Side-chain changes in an antibody Fv modelled against a Streptomyces SH3 domain-containing protein

The target, possibly a single domain of this protein: MKSVVRRRGAIVAALSAGALALATGNASAANALIHVTSGAGAGVYNTTHTRFGKVGIPDLGFGDAIVADCWDRGDNLSNHGNVWYHTVSERYTAGTGQELFVTGWTYGAYVDGNEAFHSGDIPEC

The starting Fv: VH: QVQLVQSGAEVKKPGASVKVSCKAFGYTFTKYYMHWVRQAPGQGLEWVGWINPGIDYTRYAQKFQGRVTMTRDTSISTAYMELSRLRSDDTAVYYCARGLRKYYPNAFAYWGQGTMVTVSS VL: DIQMTQSPSSVSASVGDRVTIACQASQSLYNYLNWYQQRPGKAPQLLIYKASTLHSGVPSRFSGSGSGTDFTLTINSLQPEDFATYYCQQFVTIPPTFGGGTKLEIK

In silico complex, binder last:
Amino acid sequence: MKSVVRRRGAIVAALSAGALALATGNASAANALIHVTSGAGAGVYNTTHTRFGKVGIPDLGFGDAIVADCWDRGDNLSNHGNVWYHTVSERYTAGTGQELFVTGWTYGAYVDGNEAFHSGDIPEC
Amino acid sequence: QVQLVQSGAEVKKPGASVKVSCKAFGYTFTKYYMHWVRQAPGQGLEWVGWINPGIDYTRYAQKFQGRVTMTRDTSISTAYMELSRLRSDDTAVYYCARGLRKYYPNAFAYWGQGTMVTVSS
Amino acid sequence: DIQMTQSPSSVSASVGDRVTIACQASQSLYNYLNWYQQRPGKAPQLLIYKASTLHSGVPSRFSGSGSGTDFTLTINSLQPEDFATYYCQQFVTIPPTFGGGTKLEIK
């Protein structure tokens, strides 16, 4: 069976399997609070390509969270895919409790295993 | 070229509300954060809040929480700031300002001309 | 809230002078400090972002430096159009906050 649905910002339709839900009015258009559920440690990077370095704030760990507004493609780290979240803010909930607004990019697999991407919680950039 | 055009000056009594508009030109309105910043006469700059108009995401400075609402109409590329329960110390010029880049909203690169809001009895 | 302290609050200078304006934050901004110029009756204009990067169209006589809590704006060879008020601004935490301003006046 080929891909089941193409997203076009259309009304929500039921999906069968592996395909993302088509949300009415594109529900993924809102900023998402994404809990860090991976134990890998998520760095905040200047771009979606790690060679350009981190922005210089602490990595996010399990129990922390980010607010993201879109996703884009970038480096594929350790064969875990190429999905990166554009990160608007960082909540160090498991640590200091501080929220920072240093914008950057976090590797979706090291944040939540790409769950927000697969669920359509944020749009493509 | 990016341009932000704001609504005209307002005179209000204490306790009223004001709604300032900011119409965007020359860029994709839904792709950039819009900030609201005010300046009381002879004073410095104070951030009121921001909106991401593409996803209707807002954050407000704590001192305005409960009195400010930021909205937008994407069909006419216009952002709005409504401030309620006005008092004399809300007298200021209110600016809208767009973030520098789509993925870097933390610097305020393009500013509207400002809207003077005067609150007096 | 991050407190932003600018010094001096005002400075008198002549065309051609070199002027240095300081900005101090109550906690680390890393390098996320911006500078704005505001001429009387006008909206602010972005000069520098991320401490030292000139915004498009800003003359090279403007420069920024610093990191952490201490930042400096330098204007080399002042021109008549540079007489304005200058603000530093952080956006590492909400609310983003501005310094109190430095008014640069003609001597």

The site comprised target strand residues D69, C70, H86, V88 and Q98 to L100, together with loop residues S28 to N31, N46, V55 to P58 and F101 to T103. Residues are numbered sequentially along each chain, not by an antibody convention. All structures and binding outcomes described here were computed predictions, not measurements. Each mutant was made from, and compared with, the best design up to that point, called the baseline.

1. Heavy-chain G54R replaced a CDR-H2 glycine that had no consistent contact with the target. The change was predicted to be helpful, and the mutant became the baseline. The arginine lay against target P123 and C125 and hydrogen-bonded to the E124 backbone, while heavy-chain N106 gained a hydrogen bond to the target T103 backbone. The long side chain probably reached surface that glycine could not.

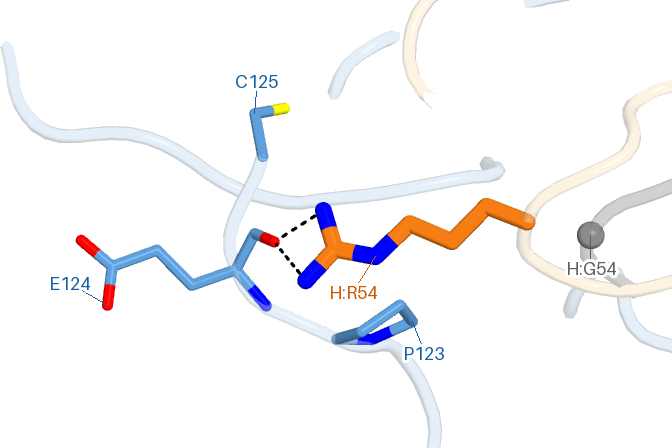
Heavy-chain G54R beside target P123, E124 and C125, with the old residue in gray, the new in orange and the target in blue. Only one of the repeated predictions is pictured each time, with dashes for its possible hydrogen bonds; the text goes by what most predictions agree on, which may be fewer bonds.

2. Light-chain V92I enlarged a CDR-L3 valine that touched target V102 and shared a backbone hydrogen bond with F101. Predicted to be harmful, the change was dropped. Isoleucine kept both interactions and added target L100, but heavy-chain R54 moved its hydrogen bond from the backbone of target E124 to that of D69. These contacts offered no clear explanation.

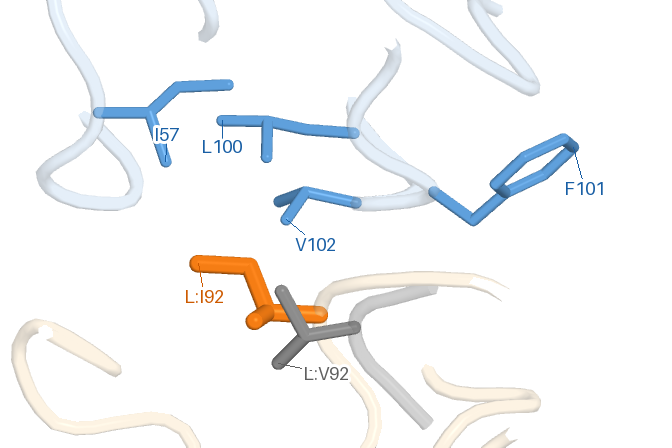
Light-chain V92I with target I57, L100, F101 and V102.

3. Light-chain F91Y added a hydroxyl to a CDR-L3 ring that rested against target F101. This was predicted to be very harmful, and phenylalanine stayed. The mutant could not be placed reliably on the target. A hydroxyl needs room and a hydrogen-bonding partner, and this position may have offered neither.

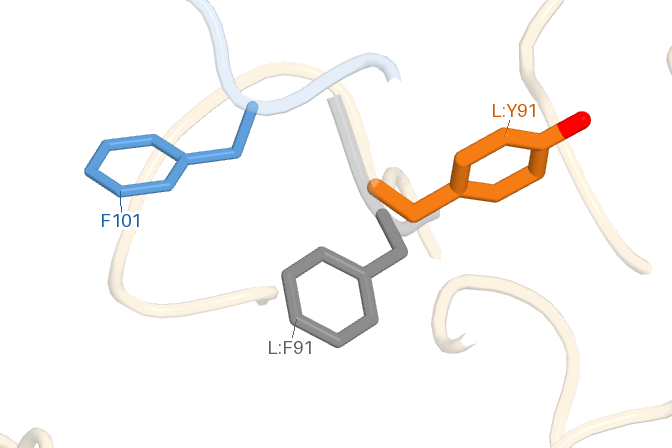
Light-chain F91Y with target F101.

4. Heavy-chain Y104S shortened a CDR-H3 residue that lay against target T103. The prediction was that this would be helpful, and serine entered the baseline. It still touched T103 and now hydrogen-bonded to it. Light-chain V92 gained contact with target L100, although heavy-chain Y33 and R54 lost hydrogen bonds to target D69 and E124, respectively. A hydroxyl on a short side chain seemed to suit the neighboring threonine better than one on a bulky ring.

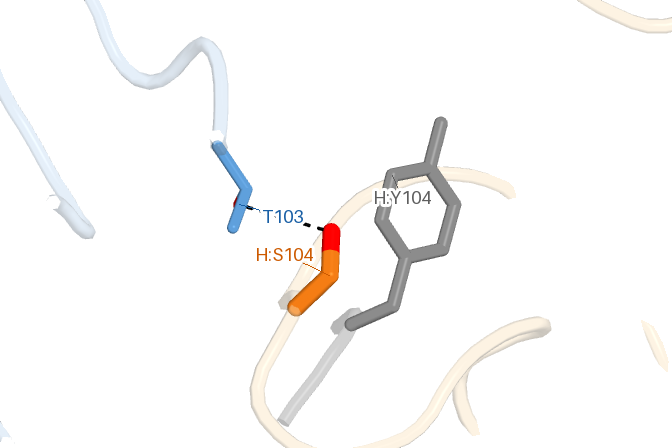
Heavy-chain Y104S with target T103.

5. Heavy-chain W50T replaced a CDR-H2 tryptophan that packed against target F101. The change was predicted to be severely harmful and was discarded. Threonine made no lasting contact, presumably because it was too small to replace the broad aromatic surface that had met the phenylalanine.

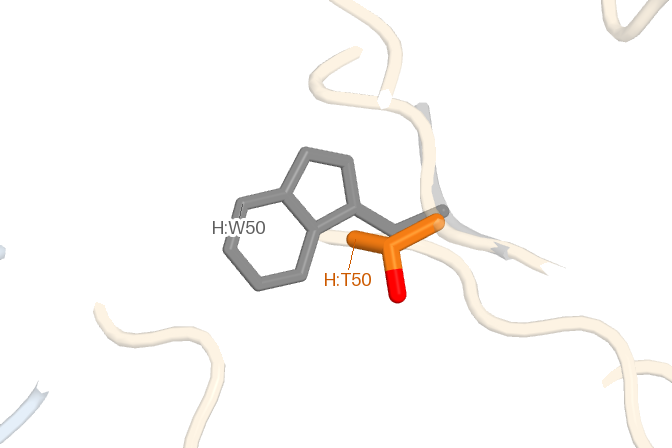
Heavy-chain W50T, with the earlier binder superimposed on the mutant's pose.

6. Heavy-chain Y33L altered a CDR-H1 tyrosine that only grazed target N31 and V88. A strongly harmful effect was predicted, so the baseline stood. No dependable arrangement of the complex emerged. The tyrosine's sparse contacts did not explain so large an effect, though its ring may have supported the surrounding loops.

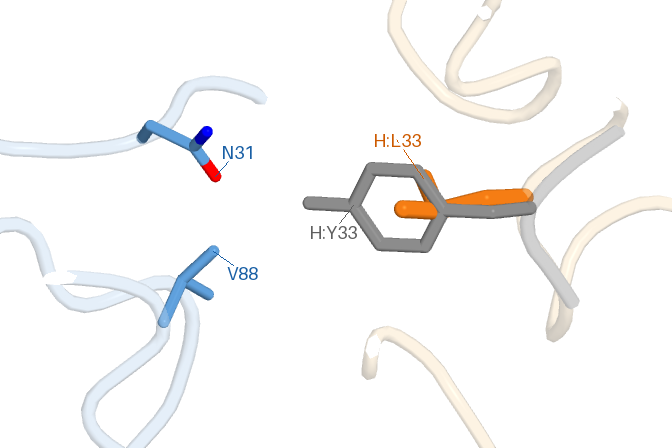
Heavy-chain Y33L superimposed on the earlier design's pose, with target N31 and V88.

7. Heavy-chain Y103R changed a CDR-H3 tyrosine in marginal contact with target D69, H86 and T103. It was predicted to be helpful and was carried forward. Arginine packed against target D69, C70 and H86 and formed a salt bridge with D69. Its length and positive charge probably made it a better partner for this acidic spot.

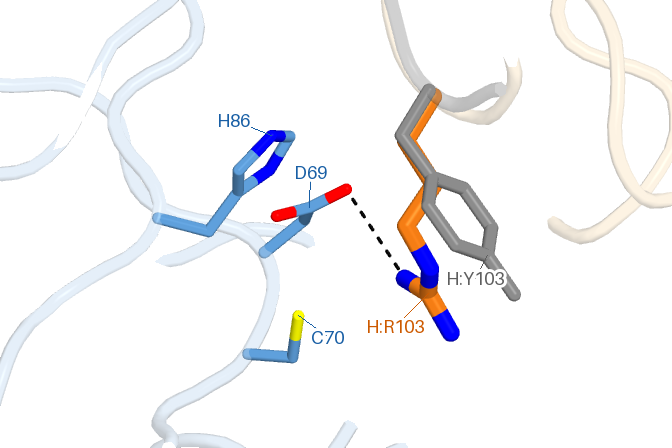
Heavy-chain Y103R with target D69, C70 and H86.

8. Light-chain Y30R replaced a CDR-L1 tyrosine that covered target I57, P58 and L100. The change was predicted to be very harmful and was not kept. Arginine touched I57 and hydrogen-bonded to the target G56 backbone, but no longer met P58 or L100. Elsewhere, heavy-chain R59 came close to the similarly charged target R91. The nonpolar patch likely suited a flat ring better than a flexible, charged chain.

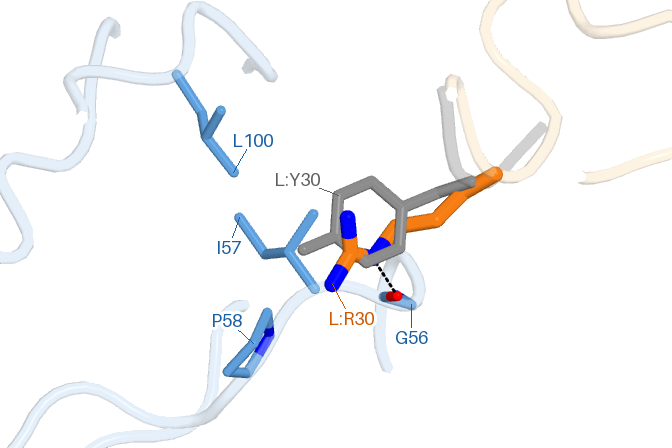
Light-chain Y30R with target G56, I57, P58 and L100.

9. Heavy-chain T58I changed a CDR-H2 threonine that just brushed target M1. This was predicted to be harmless but of no real benefit, and threonine remained. Isoleucine made no persistent contact, suggesting that the position lay outside the working interface.

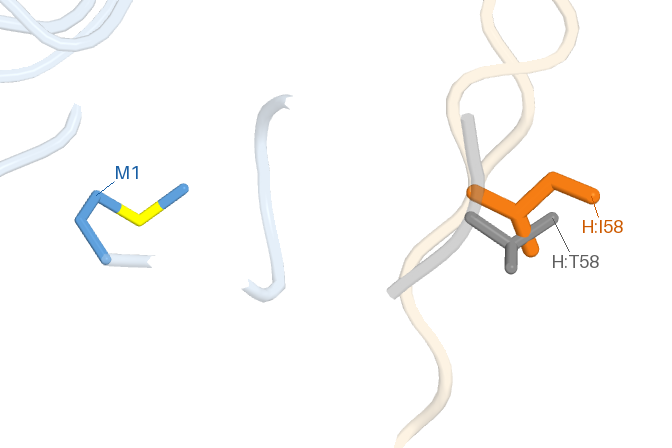
Heavy-chain T58I with target M1.

10. Heavy-chain R103S shortened the arginine that contacted target C70 and H86 and paired with D69. The predicted effect was severely harmful, and arginine was retained. Serine only grazed target T103, the Fv shifted, and heavy-chain S104 lost its hydrogen bond to T103. Heavy-chain K102 took up a salt bridge with target D69, but apparently could not make up for the lost packing and hydrogen bond.

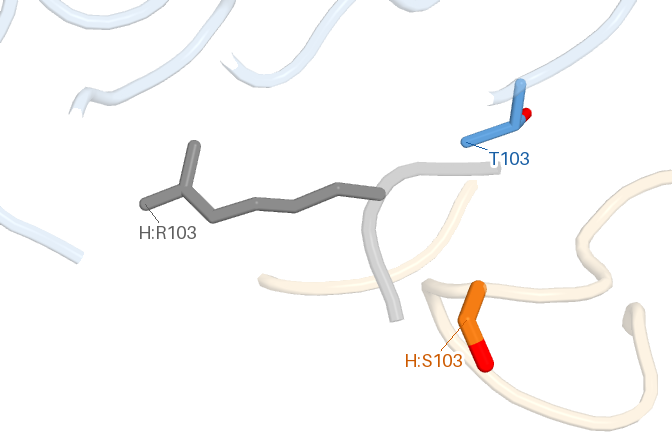
Heavy-chain R103S with target T103, the earlier binder superimposed on the mutant's pose.

11. Light-chain K50L replaced a CDR-L2 lysine that had no regular contact with the target. Predicted to be strongly harmful, it was set aside. Leucine made no regular contact either, yet the Fv moved and heavy-chain S104 lost its hydrogen bond to target T103. The effect seemed indirect, and the contacts did not reveal its cause.

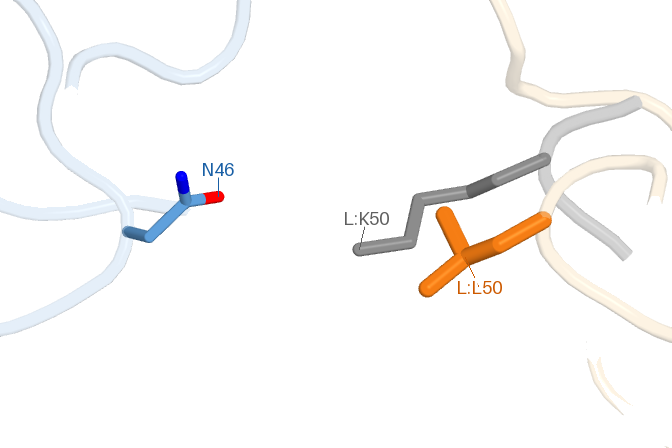
Light-chain K50L with target N46.

12. Heavy-chain R59W replaced a CDR-H2 arginine that formed a salt bridge with target E99. The change was predicted to be harmful, leaving the baseline as it was. Tryptophan packed against target F101 instead, an aromatic contact that was probably worth less than the charge pair.

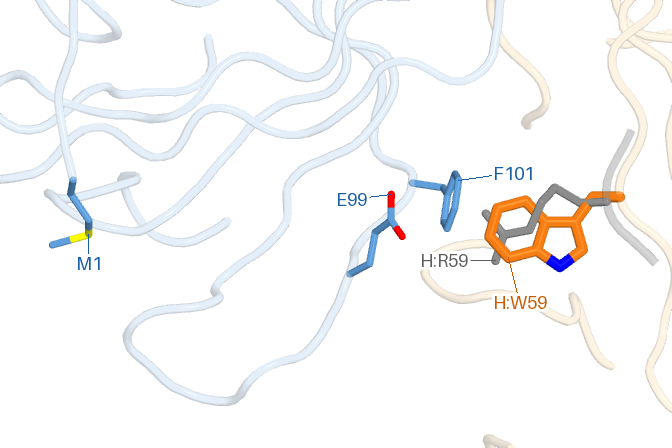
Heavy-chain R59W with target M1, E99 and F101.

13. Light-chain V92I was made on the current baseline, where valine touched target L100 and shared a backbone hydrogen bond with F101. It was predicted to be harmless, with no clear gain, so valine stayed. Isoleucine kept those interactions and added target V102, while light-chain Y30 lost contact with L100, perhaps an even trade. Comparison with mutant 2 suggested that the effect depended on the surrounding sequence.

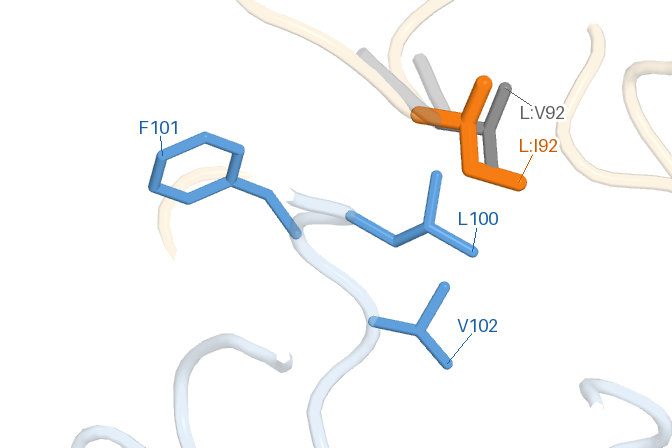
Light-chain V92I with target L100, F101 and V102.

14. Heavy-chain Y57E replaced a CDR-H2 tyrosine that leaned on target V4. A helpful effect was predicted, and this mutant became the baseline. Glutamate itself only brushed target N31, but heavy-chain R54 gained a salt bridge with target D69. The benefit may therefore have come from repositioning that nearby arginine.

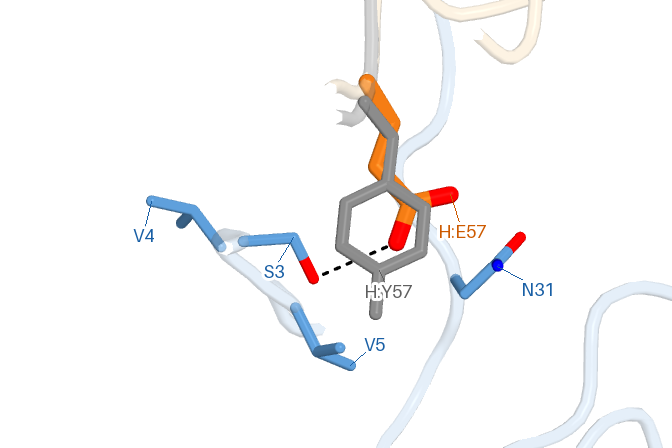
Heavy-chain Y57E with target S3, V4, V5 and N31.

15. Heavy-chain S104D replaced the serine that touched and hydrogen-bonded to target T103. This was predicted to be very harmful, and serine was kept. Aspartate held no stable contact, and heavy-chain R54 and R103 both lost their salt bridges to target D69. The added negative charge may have repelled D69 or competed for the arginines.

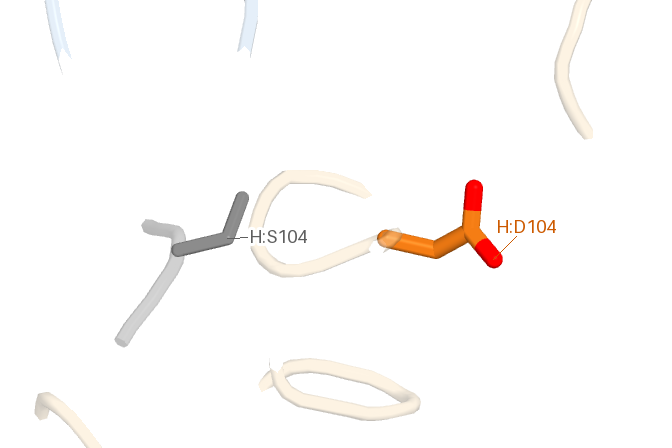
Heavy-chain S104D, with the earlier binder superimposed on the mutant's pose.

16. Heavy-chain R103N put an amide in place of the arginine that packed against target D69, C70 and H86 and paired with D69. The change was predicted to be harmful and was not adopted. Asparagine made only glancing contact with target D69, H86, V88 and T103. Like serine, it probably lacked the reach and charge that suited this site.

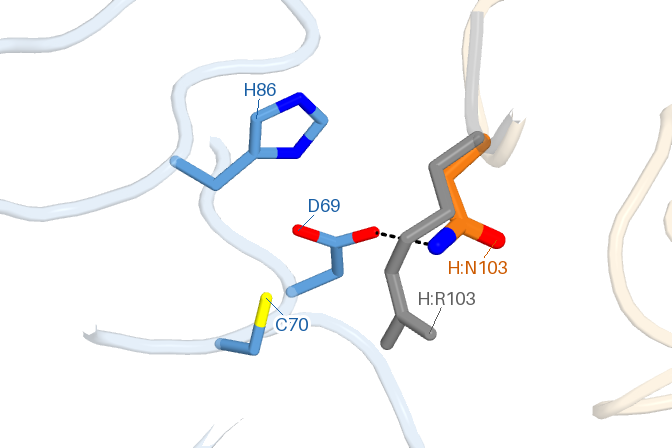
Heavy-chain R103N with target D69, C70 and H86.

The best design overall was mutant 14, which carried heavy-chain G54R, Y57E, Y103R and Y104S. It was predicted to be far better than the starting Fv, and its interface was modelled with confidence.

Its sequence: VH: QVQLVQSGAEVKKPGASVKVSCKAFGYTFTKYYMHWVRQAPGQGLEWVGWINPRIDETRYAQKFQGRVTMTRDTSISTAYMELSRLRSDDTAVYYCARGLRKRSPNAFAYWGQGTMVTVSS VL: DIQMTQSPSSVSASVGDRVTIACQASQSLYNYLNWYQQRPGKAPQLLIYKASTLHSGVPSRFSGSGSGTDFTLTINSLQPEDFATYYCQQFVTIPPTFGGGTKLEIK

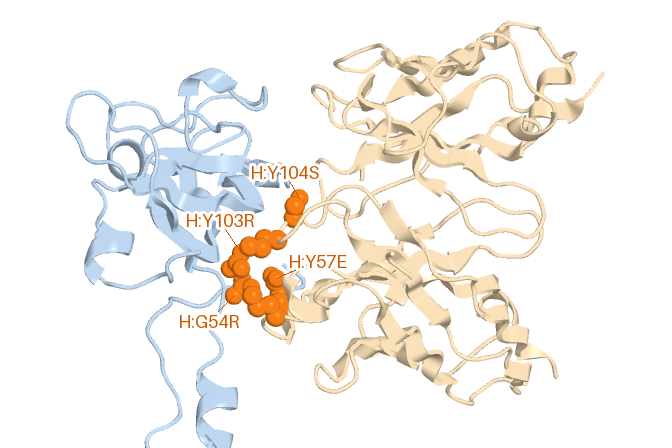
The final complex, with the target in pale blue, the Fv in pale orange and the changed side chains as orange spheres.

The predictions favored long, positive side chains facing target D69, supplied by heavy-chain R54 and R103, along with a small, neutral hydrogen-bonding residue, heavy-chain S104, against target T103. Glutamate was preferred to tyrosine at heavy-chain 57. On the nonpolar part of the site they favored aromatic rings: heavy-chain W50 and light-chain F91 near target F101, and light-chain Y30 over target I57, P58 and L100. Heavy-chain N106 and light-chain V92 hydrogen-bonded to the F101 backbone, while light-chain I94 and Y32 packed against target F101 and V102, respectively. Of these four, only V92 was varied, and enlarging it brought no gain.

The predictions disfavored short, neutral residues at heavy-chain 103, a negative charge at heavy-chain 104, and smaller or more polar replacements for the aromatic rings around the nonpolar patch. They also favored leaving heavy-chain Y33 and R59 and light-chain K50 in place, even though Y33 and K50 made little direct contact when they were tested.